A phenylalanine on a loop of the target, Clan AA aspartic protease, marked a site otherwise formed largely by aliphatic strand residues, threonines and flanking glutamates. A nanobody (VHH) against this site was changed in successive rounds, each starting from the best design so far, called the parent. All structures and all effects on binding were computed, and none was measured.

Target sequence: MGYARVKGLIGRRKGEGEEVEFLVDTGAFYTIIPPTLAERLHVKAVEVTELTLADKRRVMAGVTVAYIKLLDREGDLPIAIMDSPEPLLGATTLEGLGLKVDPVTGKLEHSRPYGLATL

Starting nanobody: EVQLVESGGGLVQPGGSLRLSCAASGRSLLLFNTAWYRQAPGKGRELVAGINIVGRTEYADSVKGRFTISRDNAKNTLYLQMNSLRPEDTAVYYCAAAEARGGRLGVYEASDYDYWGQGTLVTVSS

Backbone model:
Amino acid sequence: MGYARVKGLIGRRKGEGEEVEFLVDTGAFYTIIPPTLAERLHVKAVEVTELTLADKRRVMAGVTVAYIKLLDREGDLPIAIMDSPEPLLGATTLEGLGLKVDPVTGKLEHSRPYGLATL
Amino acid sequence: EVQLVESGGGLVQPGGSLRLSCAASGRSLLLFNTAWYRQAPGKGRELVAGINIVGRTEYADSVKGRFTISRDNAKNTLYLQMNSLRPEDTAVYYCAAAEARGGRLGVYEASDYDYWGQGTLVTVSS
């Protein structure tokens, strides 16, 4: 089992932004994009806060909401902006879109129905 | 660290509607799981509805289909739309918030909420 990578759209709002290849990191709480990508997408932090990373390091990161589309599902989801060698796909994005990663194939699958009135 | 102020309570007839607001300041609610609780005279505080940072909602059985929780990140405000009100909905309504840091997405117990408003009274009576 290696690292899973998935392609998705990310932007300031639906219809804006670019396709990004995310490294799936379900140990990360927030999806993370580097500041250079955030600048290109015109995605700005609304707050800077301390986050605890999967390896227990504490870092200061910008946080905001971004539009994300993965597979057939999309929404506005919380993300972190901080240094990272590549964009990371975190647990909140997967949960927010009702998706999971098949640990054998590395592919995205539906984890629950989506688009129901509960959102 | 975050301050929560409820408003919109009042006297309303059975079958009526009311919308409660909870304005937050100091911190952005996008970082918080949030909920409405209520407390009727002589009773304990009970969950009414919750909404987490990814927008998933939960409702007490007694309010399903009648109440809708929502929030507006641009206004940093949590809402509760209450329709088809009954005398049993009479209570002080409280806004609550728990920071989602550390991987908690489903915060349901009152003891998990760190920040509370002062409450707004809703009276449903003829």

Residues were numbered sequentially along each chain, without an antibody numbering scheme. In the starting model, CDR1 lay against target strand residues V46, E47, T49 and V63 to V65. CDR2 covered target L77, P78 and the helix bearing T92, E95 and G96, while both CDR2 and CDR3 reached the loop phenylalanine, F29.

## Round 1: positions 54 and 103

V54->I enlarged a binder valine that sat against target L77, P78, T92 and G96, and G103->R replaced a CDR3 glycine that grazed target F29. The variant scored far below the parent. It could not be placed reliably on the target, so its contacts were unknown. Crowding at either position may have been responsible.

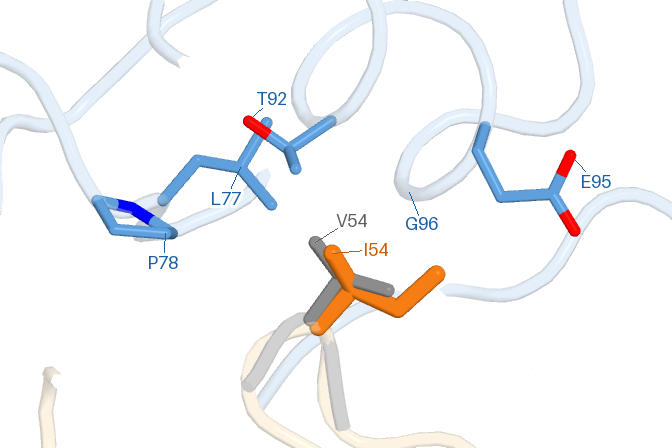
Binder change V54->I near target L77, P78, T92 and G96, with the old side chain gray, the new one orange and target residues blue. These views use one predicted model apiece and draw its polar contacts as dashes; the text counts only contacts that most of the models share.

## Round 2: positions 31 and 105

Two binder leucines were changed by L31->F and L105->V. The first had contacted target E47, T49 and V63, and the second target F29 and E95. The pair was predicted to be strongly deleterious, and no dependable binding mode emerged. A rigid ring may have fitted the strand surface poorly, or the shorter valine may have fallen short of F29.

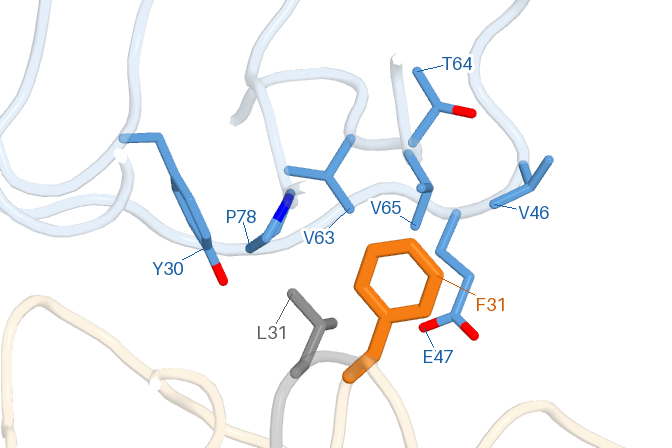
Binder change L31->F beside target Y30, E47, V63 and their neighbors.

## Round 3: positions 27 and 103

R27->Y replaced the CDR1 arginine that formed a salt bridge with target E47, and G103->S added a small side chain near target F29. This design was a much poorer predicted binder than the parent. Its position on the target was uncertain. Tyrosine cannot supply a positive charge, making loss of the salt bridge a plausible cause, although the serine may have contributed.

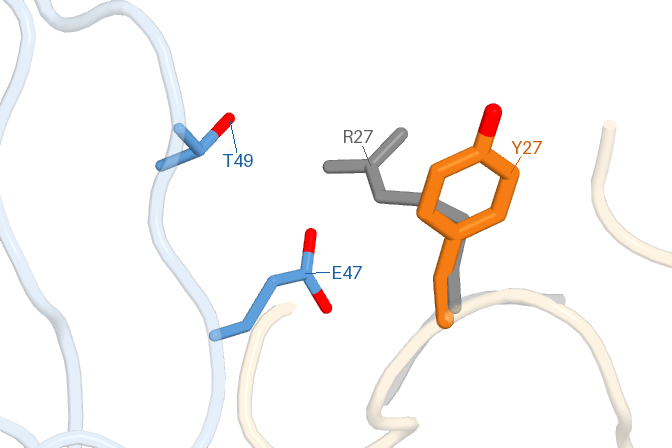
Binder change R27->Y near target E47 and T49, with the variant overlaid on the parent's pose.

## Round 4: positions 31 and 101

L31->D put an acid in place of the leucine lying on target E47, T49 and V63. It came with R101->L, at a CDR3 position without a persistent target contact. The design fell far below the parent and had no well-defined pose. An aspartate here would be expected to give up nonpolar packing and to repel target E47.

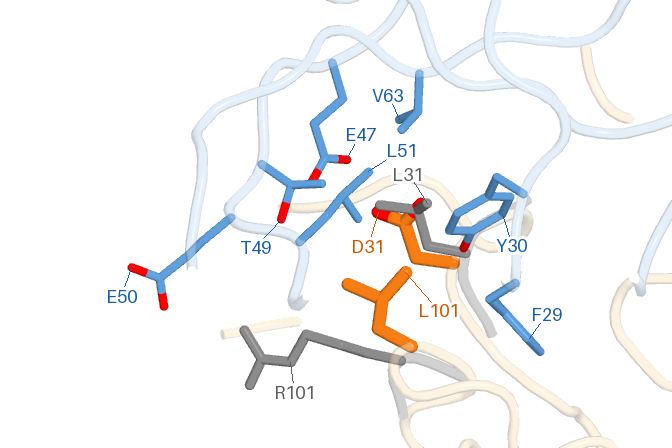
Binder changes L31->D and R101->L superimposed on the parent's pose, with target F29, E47, T49 and V63 among the residues shown.

## Round 5: positions 27 and 54

R27->N neutralized the partner of target E47, while V54->S placed a hydroxyl where valine had met target L77, P78, T92 and G96. The predicted effect was strongly deleterious. No trustworthy complex was obtained, perhaps because a charge pair and a hydrophobic contact had been removed together.

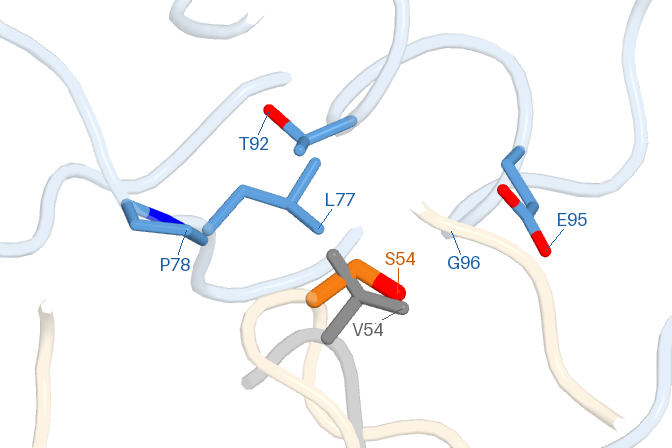
Binder change V54->S facing target L77, P78, T92, E95 and G96.

## Round 6: positions 54 and 56

Within CDR2, V54->M lengthened the side chain on target L77, P78, T92 and G96. R56->K altered an arginine that made a salt bridge to target E95 but also lay against the like-charged target R112. The variant scored far below the parent, which remained the starting design. Its binding geometry was unresolved. Methionine may have been too long for the valine's niche, and lysine would not have removed the positive charge near R112.

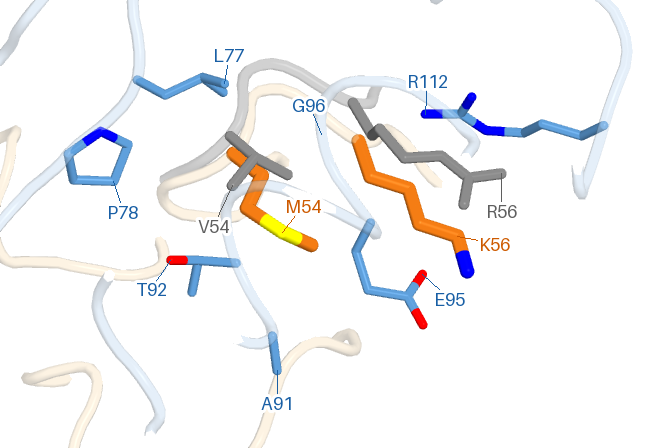
Binder changes V54->M and R56->K near target L77, P78, T92, E95 and R112.

## Round 7: positions 56 and 103

R56->G removed the side chain that contacted target E95 and R112, and G103->P replaced the glycine at the edge of target F29. The design scored above the parent, and both changes were carried forward. Binder G56 only brushed target A117, T118 and L119, and P103 remained in marginal contact with F29. Relief of repulsion from R112 may have outweighed the lost salt bridge, or proline may have stiffened CDR3 in a useful shape. The two effects could not be separated.

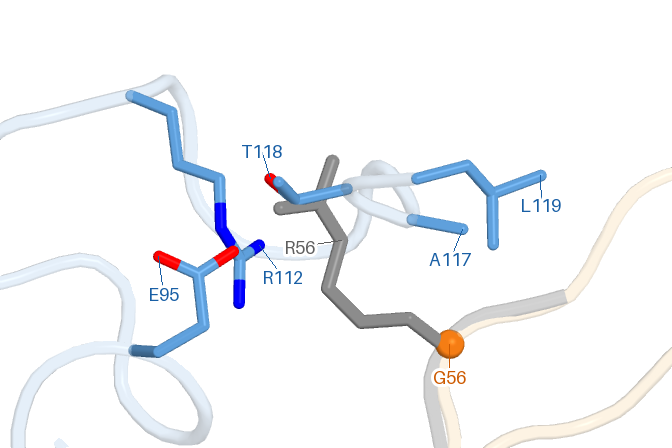
Binder change R56->G with target E95, R112, A117, T118 and L119.

## Round 8: positions 54 and 99

V54->I, at the contact with target L77, P78, T92 and G96, was now combined with E99->L, at a CDR3 residue with no stable target partner. The result was a much poorer predicted binder. Binder I54 kept L77, P78 and G96 but met E95 instead of T92, and L99 formed no lasting contact. Together with the earlier isoleucine, serine and methionine variants, this suggested a nonpolar niche sized for valine, although position 54 had never been changed alone.

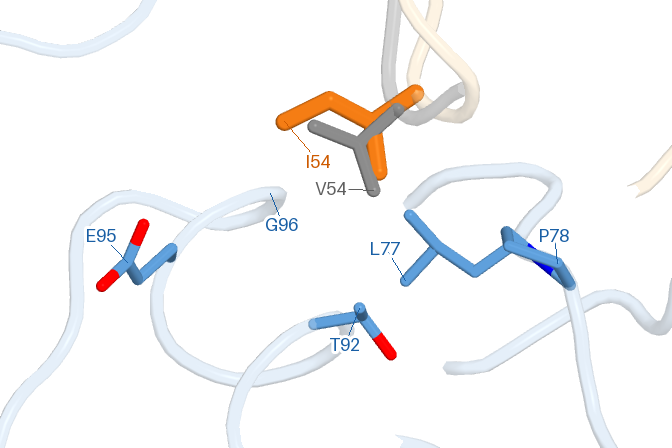
Binder change V54->I among target L77, P78, T92, E95 and G96.

## Round 9: positions 52 and 107

N52->E introduced a charge at a CDR2 residue that lightly touched target L119, and V107->I enlarged a CDR3 residue lacking regular target contact. The combination was predicted to be deleterious. Neither new side chain engaged the target consistently, and binder V54 lost its packing against target P78. The glutamate may have shifted CDR2 enough to disturb this nearby contact.

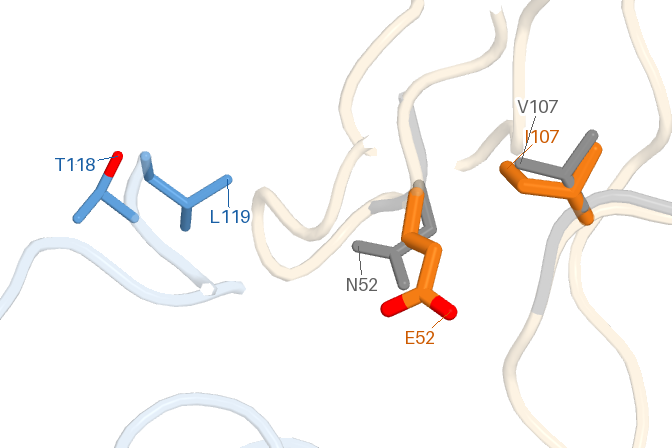
Binder changes N52->E and V107->I with target T118 and L119.

## Round 10: positions 30 and 101

L30->I moved the branch point of a CDR1 side chain resting on target V46, V63, T64 and V65. R101->K kept the charge of a residue that skimmed target F29 in this parent. The variant was a better predicted binder and became the parent. Binder I30 contacted V46, T64 and V65, while K101 still only skimmed F29. No added contact explained the gain, though the more constrained, β-branched isoleucine may have suited the valine-rich strands.

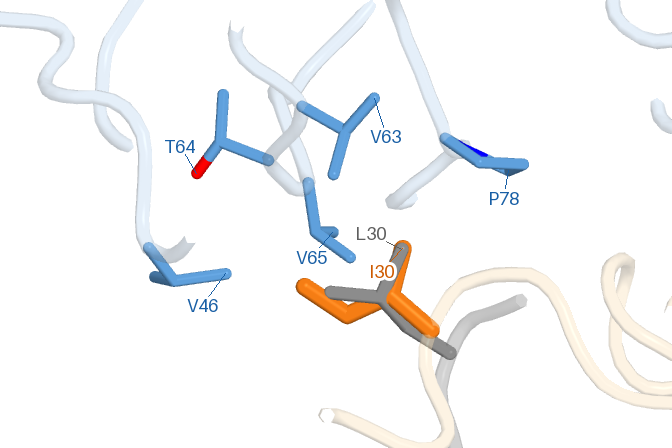
Binder change L30->I against target V46, V63, T64 and V65.

## Round 11: positions 53 and 102

I53->M altered the CDR2 residue nestled against target F29, Y30 and P78, and G102->L added bulk where CDR3 had just reached F29. This design scored below the parent. Binder M53 kept the same partners, and L102 gained packing with target F29, A91 and T92. However, binder A100 and L105 no longer packed against F29, and binder R27 lost a hydrogen bond to target T49. The new leucine may have displaced its CDR3 neighbors from the ring, trading established contacts for new ones.

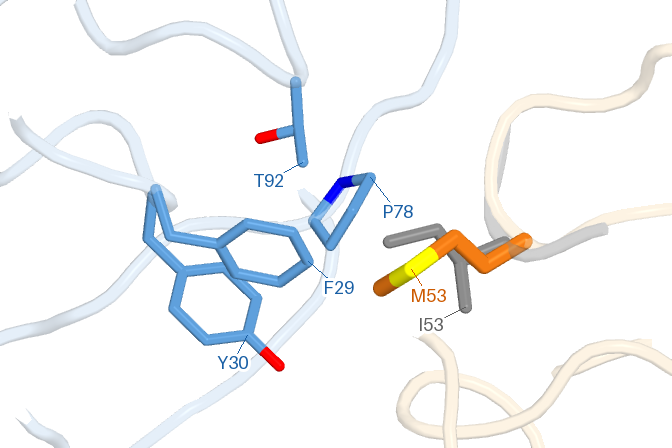
Binder change I53->M beside target F29, Y30, P78 and T92.

## Round 12: positions 28 and 30

S28->G trimmed a serine that lay against target E47 and made a backbone hydrogen bond to it. I30->V shortened the side chain on target V46, T64 and V65. Together they were predicted to be strongly deleterious.

Binder G28 scarcely reached E47, and V30 retained only V65. Binder L31 exchanged target Y30 for E47, and binder E99 replaced R27 as the hydrogen-bond partner of target T49. A more flexible backbone and a smaller hydrophobic side chain probably loosened CDR1 on the strands.

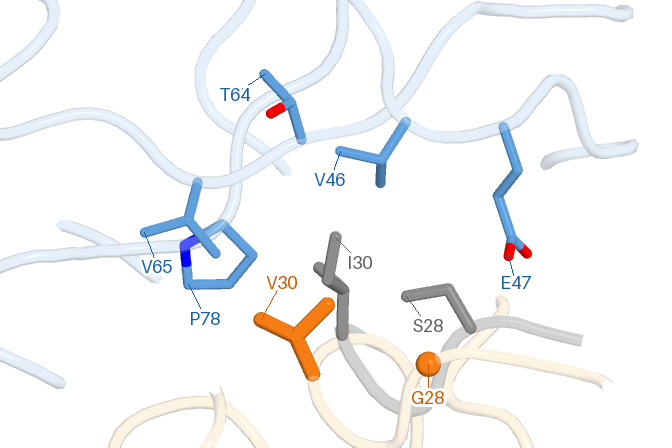
Binder changes S28->G and I30->V near target V46, E47, T64 and V65.

## Round 13: positions 53 and 58

I53->Y placed an aromatic ring at the contact with target F29, Y30 and P78, and E58->M replaced a glutamate resting on target L119. The variant scored far below the parent. Binder Y53 touched P78 and T92 but neither target aromatic, while M58 stayed on L119. Binder V54 also lost target T92, A100 lost F29, and R27 lost its hydrogen bond to T49. Tyrosine was perhaps too bulky to occupy the isoleucine's place.

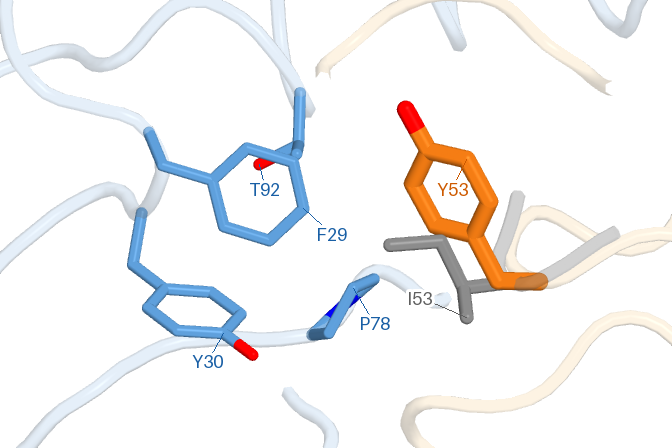
Binder change I53->Y with target F29, Y30, P78 and T92.

## Round 14: positions 30 and 106

I30->L restored leucine at the contact with target V46, T64 and V65, and G106->A added a methyl group to a CDR3 glycine with no sustained target contact. A poorer predicted binder resulted. Binder L30 kept V46 and V65 but not T64, A106 found no partner, and the hydrogen bond from binder R27 to target T49 disappeared. This agreed with a preference for isoleucine at position 30, but CDR3 may also have needed the backbone freedom of glycine.

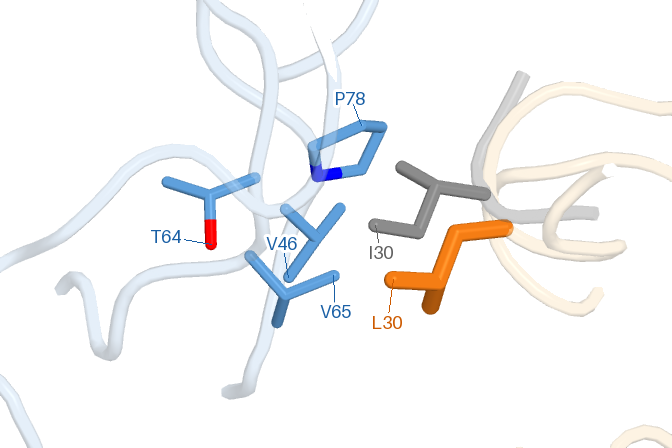
Binder change I30->L near target V46, T64, V65 and P78.

## Round 15: positions 32 and 98

F32->Y in CDR1 and A98->V in CDR3 both altered residues without a consistent target contact. The pair was predicted to be beneficial and was retained in the parent. Neither new residue engaged the target directly, but binder L31 moved from target Y30 onto E47 and T49, and binder R27 hydrogen-bonded to the backbone of target V48 instead of to T49. One or both changes may have acted within the nanobody, adjusting how CDR1 was presented.

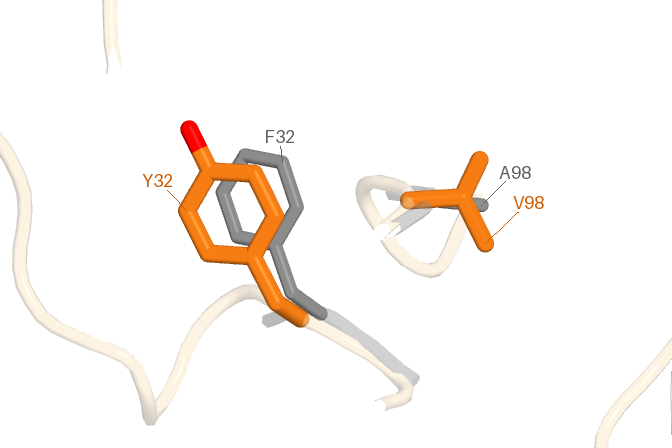
Binder changes F32->Y and A98->V, with no target residue near enough to be shown.

## Round 16: positions 53 and 56

I53->L reshaped the side chain on target F29, Y30 and P78, and G56->A replaced a glycine that by now had no regular target contact. The design scored below the parent. Binder L53 had the same partners and A56 gained none, so the contacts did not account for the decline. A subtler fit of isoleucine or a backbone preference for glycine was possible.

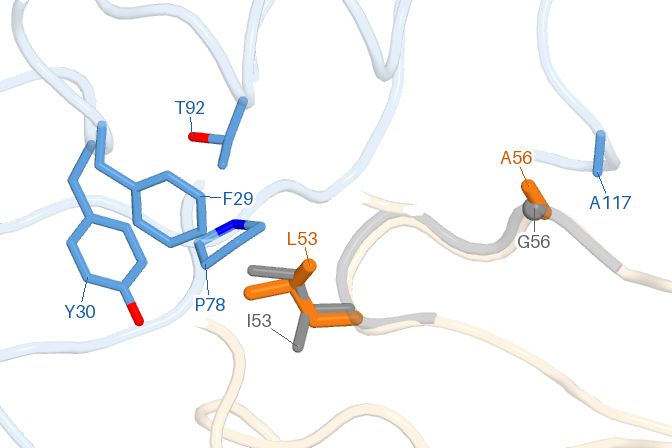
Binder changes I53->L and G56->A with target F29, Y30, P78, T92 and A117.

## Round 17: positions 30 and 106

I30->L, at a residue now touching target V46, V63, T64 and V65, was paired with G106->N, at a glycine still without a stable target partner. The variant was a much poorer predicted binder. Binder L30 preserved those contacts, N106 added none, and binder A100 even gained a backbone hydrogen bond to target Y30. The contacts therefore left the loss unexplained. As in round 14, side-chain shape at position 30 or strain at position 106 could have been the cause.

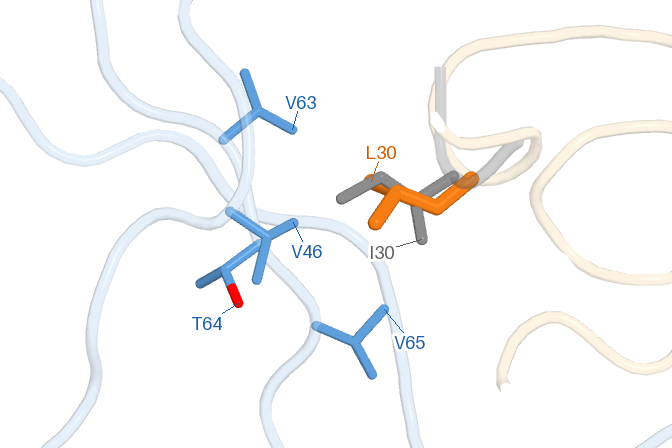
Binder change I30->L against target V46, V63, T64 and V65.

## Final design and preferences of the site

The best design was that of round 15, which carried L30->I, F32->Y, R56->G, A98->V, R101->K and G103->P. It scored far above the starting nanobody, and its interface was modelled with confidence.

Final sequence: EVQLVESGGGLVQPGGSLRLSCAASGRSLILYNTAWYRQAPGKGRELVAGINIVGGTEYADSVKGRFTISRDNAKNTLYLQMNSLRPEDTAVYYCAAVEAKGPRLGVYEASDYDYWGQGTLVTVSS

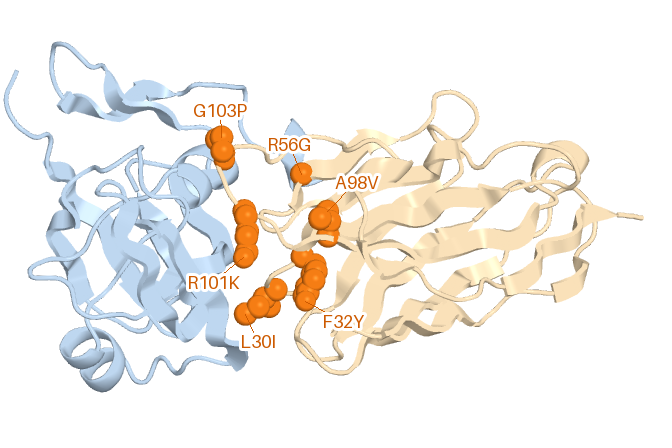
The final complex, with the target pale blue, the binder pale orange and side chains that differ from the start shown as orange spheres.

Because changes always came in pairs, preferences at single positions remained inferences. Along the target strands, the predictions favored binder R27 for its salt bridge to E47 and hydrogen bond to the V48 backbone, with binder S28 also bonding to E47. Beside these they favored branched aliphatic side chains: I30 on target V46 and V63 to V65, and L31 on target E47, T49 and V63.

In CDR2 they favored compact, β-branched hydrophobic residues, with I53 against target F29, Y30 and P78, and V54 against target L77, P78, T92 and G96. CDR3 completed the modelled interface, with nonpolar A100 and L105 on target F29, L105 also on T92 and E95, and E99 hydrogen-bonded to target T49. Around these contacts, the favored binder had glycines at 56 and 106, proline at 103, and Y32 with V98.

The predictions disfavored designs that removed the charge at binder position 27, trimmed 28 and 30, placed an acid or ring at 31, or departed from isoleucine at 53 or valine at 54. Extra bulk near target F29 was also disfavored when it came at the expense of existing packing.